Residue replacements in a minibinder against alligator Maestro heat-like repeat-containing protein family member 2B

The target was Maestro heat-like repeat-containing protein family member 2B from Alligator, possibly a single domain of it.

Target sequence: MSPLQDFHQGRRGRTHRALILAYSQIAVHAPQTQLLPRVERDITRRVLQHYVSSCQVLGITILNKDLDLKLTLIRSVTEISRAIQDADGSQSFQFTYKEELLGYMLDFIKEEPMDSLASPVRLTAMLAIKHLR

Starting binder sequence: QSKKKKKKKRSEKKRDKFFDILLELLEIVDKALEEEEEKEEDDDDDHDDGDDVDDFLDFLESLIEAALDHFSQMIKEMKQ

Predicted structure:
């Protein structure tokens, strides 16, 4: 793989990560009465589409090994989950992406070396799972 | 009391409208990025278009950042 190809792949991957974070910021700052009607189709779905696209641009298979991309998704899951919990109507809201997002967080944890005590991916993914629950 | 309630209602309406606009804007950005990636996949562009692509991505990121900063500022002013 040439250095020029690495540069261009990294650039587009960075743009997808920026969009993931943008959608997370929108969720965090959403009006409390407006978030829940929009959070699945217009935020969470788009976040996951950008995650998948970033994996494809970076040449990463289903076993995503890009640290920055993993941490970006984990942060997004945490921020979206907390925003849902703080929104009006949250106690009666059924978040249909819950199981899919849990799957990503569990996979990230499983992929970390078992003898690593201070993995930022493992620690932050465990916190994200707490907020999903 | 009446004036304060009226001002709060106006501010909430602006925030709600901008929230909708922001999601629509990001969807437009999403599609523009998708189209650029499809164009690169399909084409014979060994021509040096790299500067144009970088400029396009810079524009999108700047647009996103500016819109989010404005939204954040609007929220802060309403909570004051």
């Amino acid at each position: 793989m040439s250095p020029l190809q690495d540069f261009h792949q990294g650039r587009r991957g960075r743009t997808h990560r920026a969009l993931i974070l943008a959608y997370s910021q929108i969720a965090v700052h959403a009006p409390q009465t407006q978030l829940l009607p929009r959070v699945e189709r217009d935020i969470t779905r788009r976040v996951l589409q950008h995650y998948v696209s970033s994996c494809q641009v970076l040449g990463i298979t289903i076993l995503n090994k890009d640290l920055d991309l993993k941490l970006t998704l984990i942060r997004s899951v945490t921020e979206i989950s907390r925003a849902i919990q703080d929104a009006d109507g949250s106690q009666s809201f059924q978040f249909t992406y819950k199981e899919e997002l849990l799957g990503y967080m569990l996979d990230f944890i499983k992929e970390e070396p078992m003898d690593s005590l201070a993995s930022p991916v493992r620690l932050t993914a465990m916190l994200a799972i707490k907020h999903l629950r | 009391q009446s004036k304060k309630k009226k001002k709060k209602k106006r501010s909430e309406k602006k925030r709600d409208k901008f929230f909708d606009i922001l999601l629509e804007l990001l969807e437009i950005v999403d599609k523009a990025l998708e189209e650029e990636e499809e164009k690169e996949e399909d084409d014979d562009d060994d021509h040096d278009d790299g500067d144009d692509v970088d400029d396009f991505l810079d524009f999108l990121e700047s647009l996103i950042e500016a819109a989010l900063d404005h939204f954040s500022q609007m929220i802060k002013e309403m909570k004051q």

Every structure and outcome here reflects how a prediction model saw the interface, and none was measured in a laboratory.

The first mutant carried L26I in the binder's first helix, where leucine lay against target A22, Y23 and I26. It ranked far worse than the starting design, which remained the reference, the design to beat. Isoleucine reached the same residues, but binder L23 lost contact with target I43 and R46, and binder E27 came close to the like-charged target D42. Isoleucine branches nearer the backbone than leucine, which may have shifted how the helix sat.

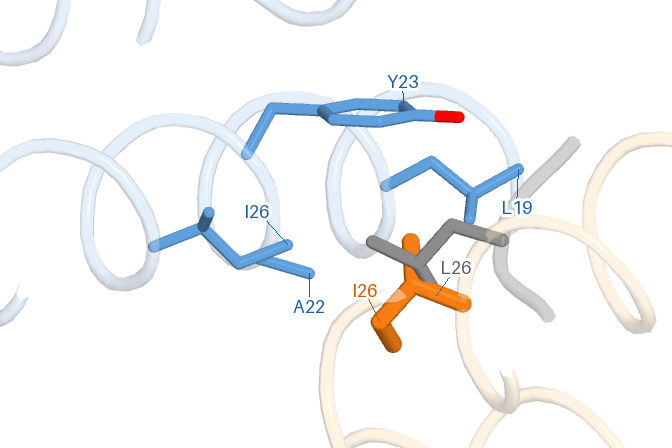
L26I beside target L19, A22, Y23 and I26, with the old side chain gray, the new one orange and target residues blue. Dashes in these pictures mark polar contacts in a single prediction; some don't hold up in repeat predictions, and the text doesn't count them.

The next mutant paired L33F with L68E. Binder L33 had rested on target T15 and H16, and L68, in the second helix, on target A22 and I26. The result was a far poorer predicted binder that the model could not place reliably. Crowding by the ring or a charge on a nonpolar patch could each have been responsible.

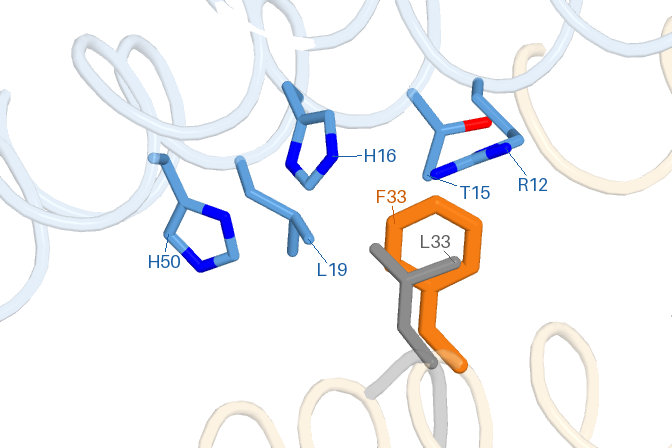
L33F with target R12, T15, H16, L19 and H50.

E27Y and L33Y replaced a glutamate that formed a salt bridge with target R46 and, again, the leucine on target T15 and H16. This mutant ranked far worse, and its position on the target was uncertain. Two failures with a ring at binder position 33 suggested limited room there, although neither tested it alone.

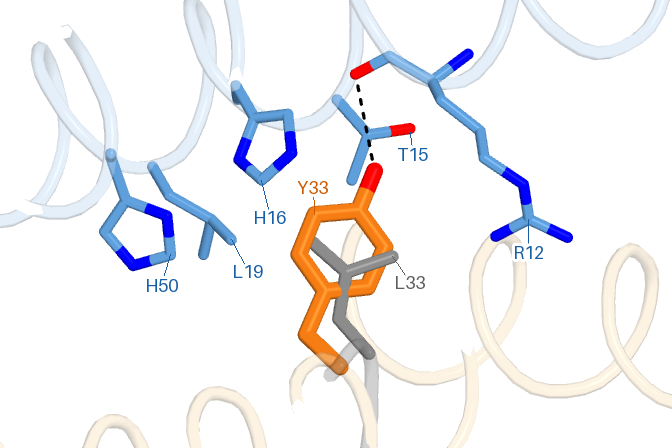
L33Y with target R12, T15, H16, L19 and H50.

E41A shortened a first-helix glutamate that had no consistent contact with the target. The ranking was essentially unchanged, and the reference was kept. Alanine made no lasting contact either, so the interface probably had little to gain or lose here.

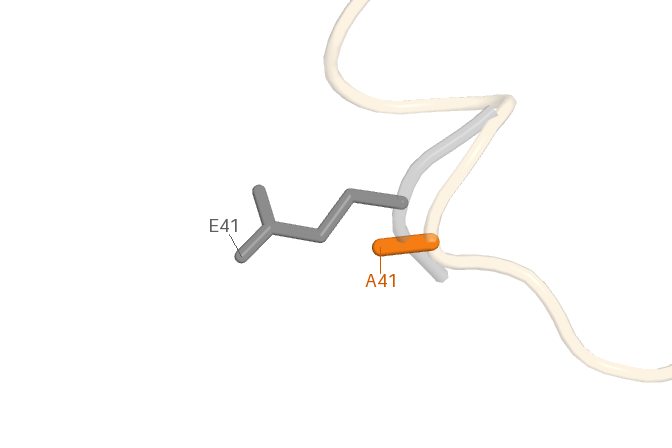
E41A, with no target residue near enough to draw.

L26K came with E36D. Binder L26 sat on target A22, Y23 and I26, while E36 only grazed target R12. By the model, this mutant was far less likely to bind, and no dependable complex emerged. Lysine was the likelier cause, since burying a charge among nonpolar side chains is costly.

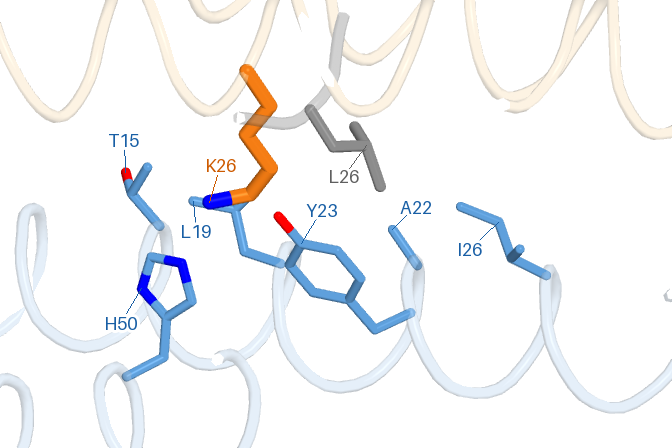
L26K laid onto the reference pose, with target T15, L19, A22, Y23, I26 and H50.

F19W, E40L, L57Y and I64V were made together. Binder F19 lay among target I26, A30, P31, Q34 and R38, and E40 formed a salt bridge with target R12. In the second helix, L57 touched target R11, R12 and T15, and I64 touched target L19. The mutant ranked better and became the reference.

Tryptophan kept the old contacts and added a hydrogen bond to the backbone of target I26, using a ring NH that phenylalanine lacks. Binder Y57 kept the leucine's partners, L40 leaned on target R12, and V64 only brushed target L19 and A22. The added hydrogen bond was a plausible source of the gain, but no replacement could be credited individually.

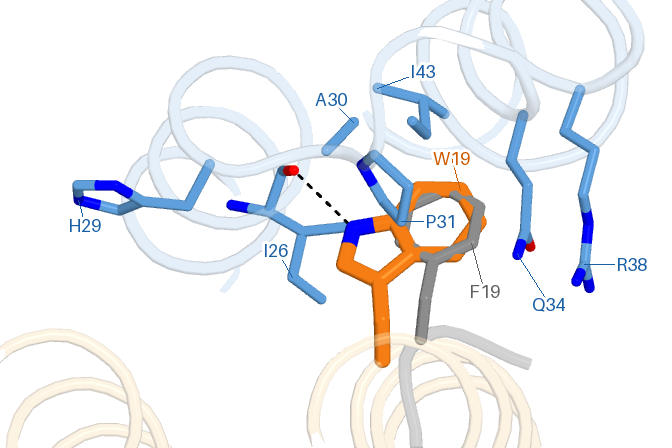
F19W with target I26, H29, A30, P31, Q34, R38 and I43.

D30E and L68P followed. Binder D30 had hydrogen-bonded to target Y23 and H50, and L68 touched target A22. The pair was expected to be a far weaker binder, with no trustworthy placement. Proline tends to break helices, and the longer glutamate may have overshot the aspartate's partners.

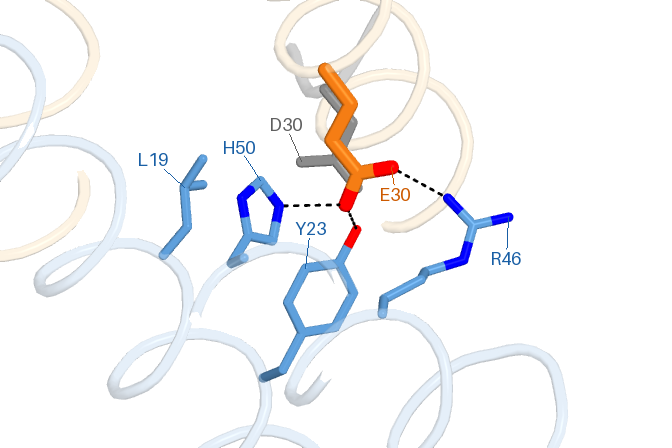
D30E with target L19, Y23, R46 and H50.

D20N and E27Q turned two acids into amides. Their salt bridges had been with target R38 and R46, respectively. This was a better predicted binder, and both replacements entered the reference.

Binder N20 hydrogen-bonded to target R38, while Q27 only skimmed target Y23, D42 and R46. Binder D30 took over the salt bridge to target R46, and binder V53 and the backbone of loop residue G50 engaged target R12 as L40 drew away. Removing a negative charge near target D42 may have helped the binder settle. An individual salt bridge evidently could be given up without a net loss.

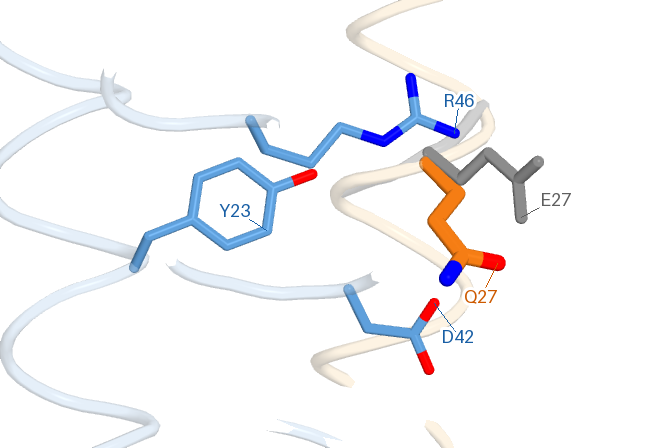
E27Q with target Y23, D42 and R46.

Another mutant combined D16L, N20D, Q27N and L68I. Binder D16 had touched target P31, N20 had bonded to target R38, Q27 had skimmed target Y23, D42 and R46, and L68 had touched target A22. It ranked far worse. Locally, little looked amiss: binder D20 regained its salt bridge, L16 added target Q34, N27 rested on target R46, and I68 added target Q25 and I26. However, binder G50, V53 and D54 all lost contacts with target R12, which may have outweighed those additions.

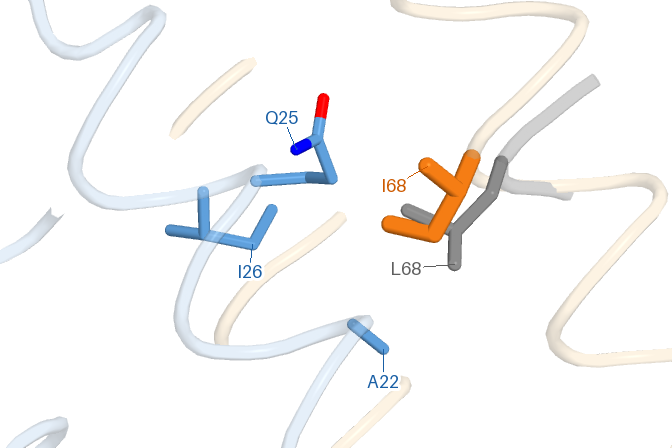
L68I with target A22, Q25 and I26.

L22E, V29K, L40F and G50A were tested as a set. Binder L22 and V29 covered target I26 and L19, respectively, L40 grazed target R12, and the G50 backbone bonded to that arginine. The model found this mutant far less likely to bind and could not settle on a complex. Charges facing two hydrophobic target residues were the most obvious suspects.

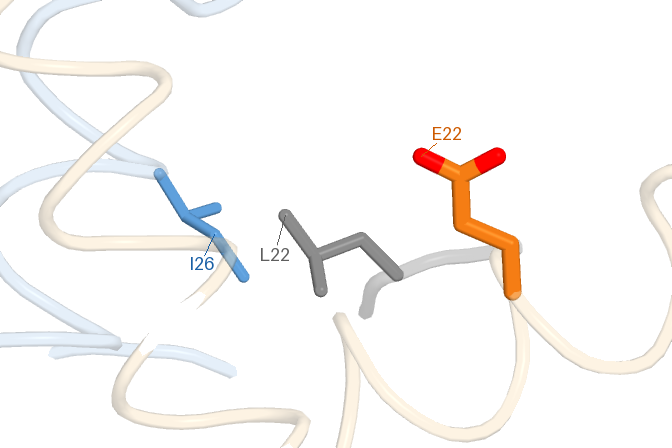
L22E laid onto the reference pose, with target I26.

V53I alone added a carbon to a second-helix valine that lay against target R12. It ranked worse. Isoleucine made only glancing contact with the arginine, and the backbone hydrogen bond from binder G50 disappeared. The larger side chain seemed to disturb a close fit around target R12.

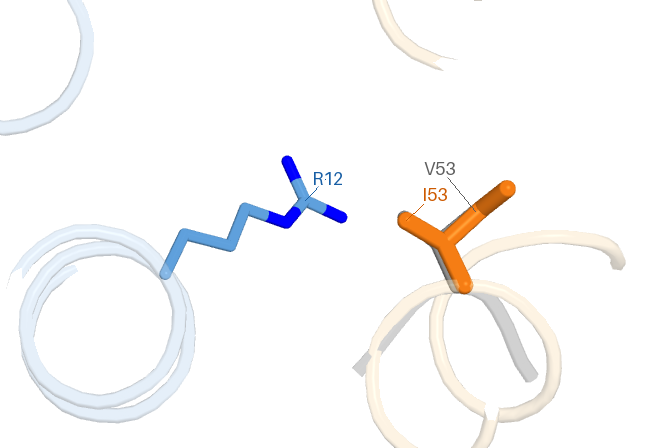
V53I with target R12.

E37M and D54T removed two acids. Binder E37 had hydrogen-bonded to target H16, while D54 bonded to target H8 and formed salt bridges with target R11 and R12. A far weaker binder was predicted. Methionine lay against target R12 and H16 without the hydrogen bond, and threonine scarcely reached target F7 and R11. Binder G50 and V53 also let go of target R12. Nonpolar contact apparently could not make up for the lost polar network.

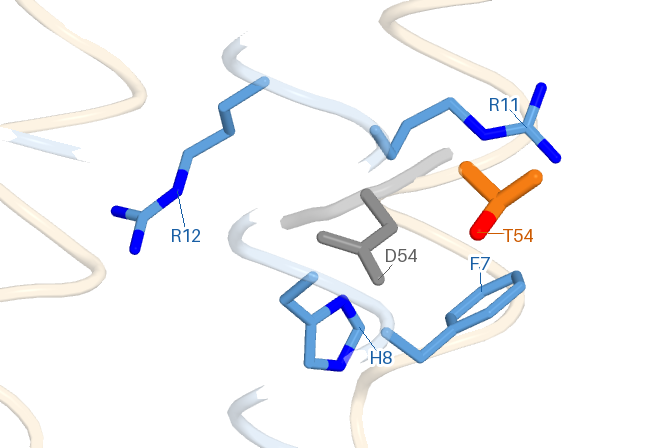
D54T with target F7, H8, R11 and R12.

Q27W, E34L, G50H and D51N came next. Binder Q27 had light contact with target Y23, D42 and R46, E34 with target R46 and Q49, and D51 with target H8, while G50 bonded to target R12. The mutant was a poorer predicted binder. Binder W27 rested on target R46, and L34 and N51 found no stable partner. The new binder histidine touched target H8, and the G50 and V53 contacts with target R12 were gone, possibly because the loop needed glycine's flexibility.

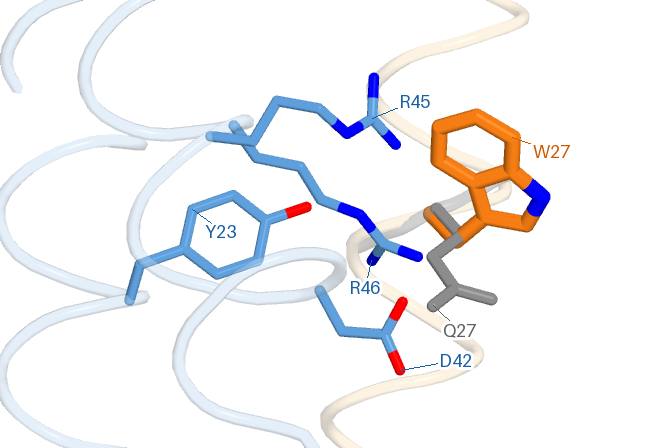
Q27W with target Y23, D42, R45 and R46.

L26V, D30N, E61P and V64A altered both helices. Binder L26 had touched target A22 and Y23, and D30 had bonded to target Y23, H50 and R46. Binder E61 had engaged target R14, T15 and A18, and V64 target L19. This mutant ranked far worse, with no credible docked arrangement. Smaller nonpolar side chains, a lost charge and a proline within a helix offered too many explanations to separate.

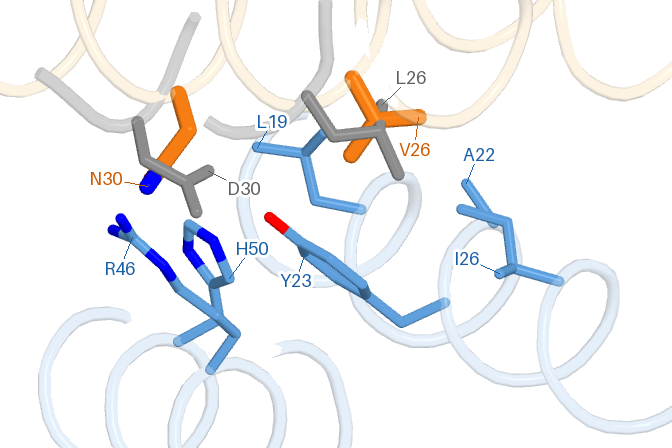
D30N and L26V with target L19, A22, Y23, I26, R46 and H50.

R15L replaced a first-helix arginine that no longer had a regular partner on the target. Predicted binding stayed about level, and the replacement was not kept. Leucine also stayed clear of the target, so its hydrophobic surface presumably had nothing to cover.

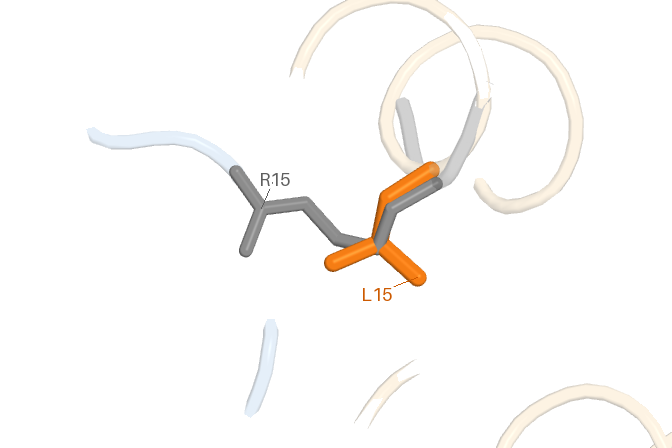
R15L, with no target residue within drawing range.

D54Q and E61A changed the acids facing target H8, R11 and R12 and target R14, T15 and A18, respectively. The mutant was less likely to bind, by the model. Binder Q54 still touched target H8 and R11 and bonded to the H8 backbone, and A61 touched only target T15. The salt bridges at both positions were lost, as were the contacts of binder G50 and V53 with target R12. As with D54T, this suggested that the arginine-rich stretch favored negative partners.

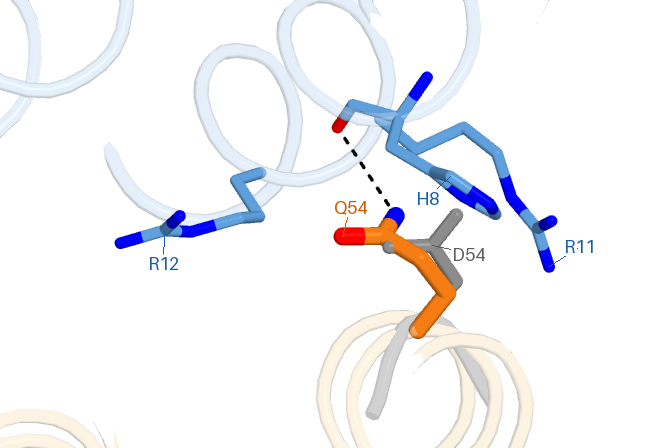
D54Q with target H8, R11 and R12.

L22F accompanied D51K. Binder L22 lay on target I26, and D51 was at the edge of target H8. The mutant ranked about the same, leaving the reference in place. Phenylalanine kept the I26 contact, and lysine had no persistent partner. Position 22 seemed to tolerate a larger hydrophobic side chain without clear benefit.

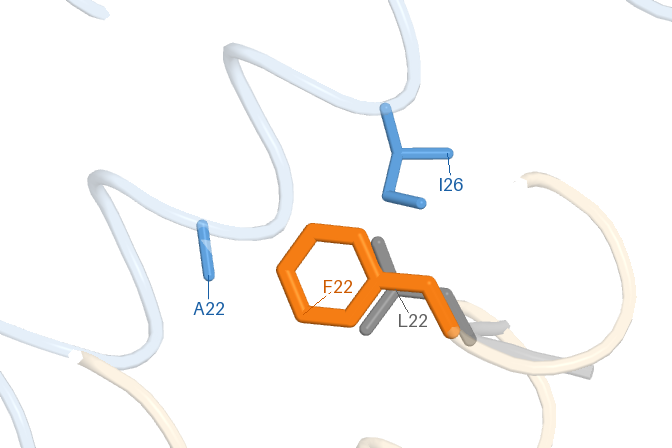
L22F with target A22 and I26.

S72L replaced a second-helix serine that made no sustained contact with the target. The mutant was expected to be a stronger binder and became the reference. Leucine only brushed target Q25 and H29, while binder L68 gained contact with target Q25 and E61 with target R14. Such light contacts did not fully explain the gain, and leucine's greater tendency to form helices may have contributed.

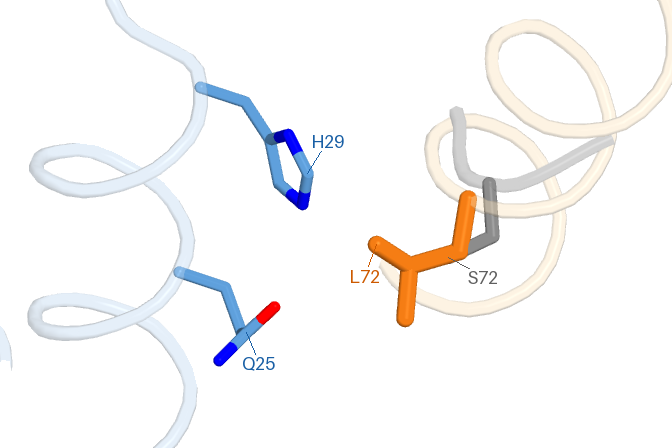
S72L with target Q25 and H29.

W19I, L26W, L33S and D55E were combined. Binder W19 had lain among target I26, A30, P31, Q34 and R38, bonding to the I26 backbone. Binder L26 had touched target L19, A22 and Y23, L33 had touched target T15 and H16, and D55 had paired with target R11. The mutant ranked far worse, and the model could not position it with confidence. Resizing three hydrophobic side chains along one helix probably spoiled the fit.

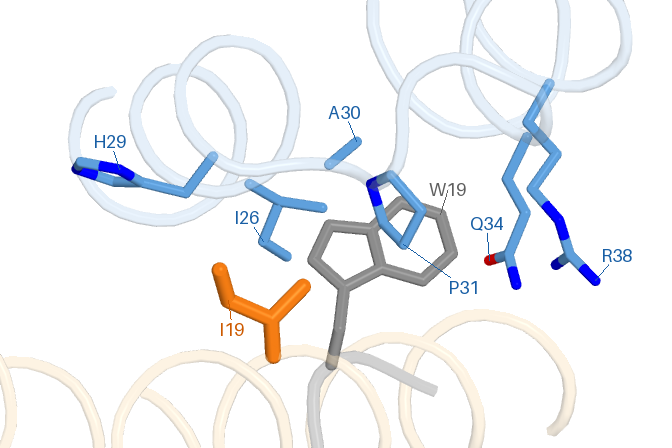
W19I with target I26, H29, A30, P31, Q34 and R38.

The best design overall was the S72L mutant, which also carried F19W, D20N, E27Q, E40L, L57Y and I64V. It ranked far better than the starting design, and its interface was predicted with confidence.

Final binder sequence: QSKKKKKKKRSEKKRDKFWNILLELLQIVDKALEEEEEKLEDDDDDHDDGDDVDDFYDFLESLVEAALDHFLQMIKEMKQ

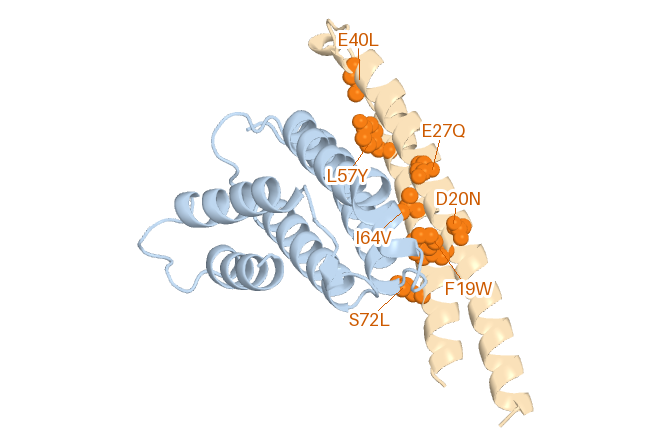
The final complex, with the target pale blue, the binder pale orange and side chains that differ from the start as orange spheres.

Overall, the predictions favored a closely fitted hydrophobic face over target L19, A22, Y23 and I26, supplied by binder L22, L23, L26, V29, V64 and L68. Leucine was preferred at binder position 26, where even isoleucine ranked far worse. Every mutant that changed binder L33 or L68 also fell far behind, though always with other replacements present. At one end of this face, the favored design placed W19 by target I26 and P31, and L72 near target Q25 and H29.

Around the face, the predictions favored well-placed polar groups: binder D30 for target Y23, R46 and H50, binder E37 for target H16, and the acids D54, D55, D58 and E61 for target R11, R12 and R14. Neutral amides, tested as a pair, did better than acids at binder positions 20 and 27. Binder G50 and V53 were best left to fit around target R12, beside Y57 on target R12 and T15.

The predictions argued against charges or large changes of size in the hydrophobic face, prolines in the helices, and loss of the acids facing the target's R11 to R14 stretch. Replacements at binder positions 15 and 41, away from the target, offered no predicted gain.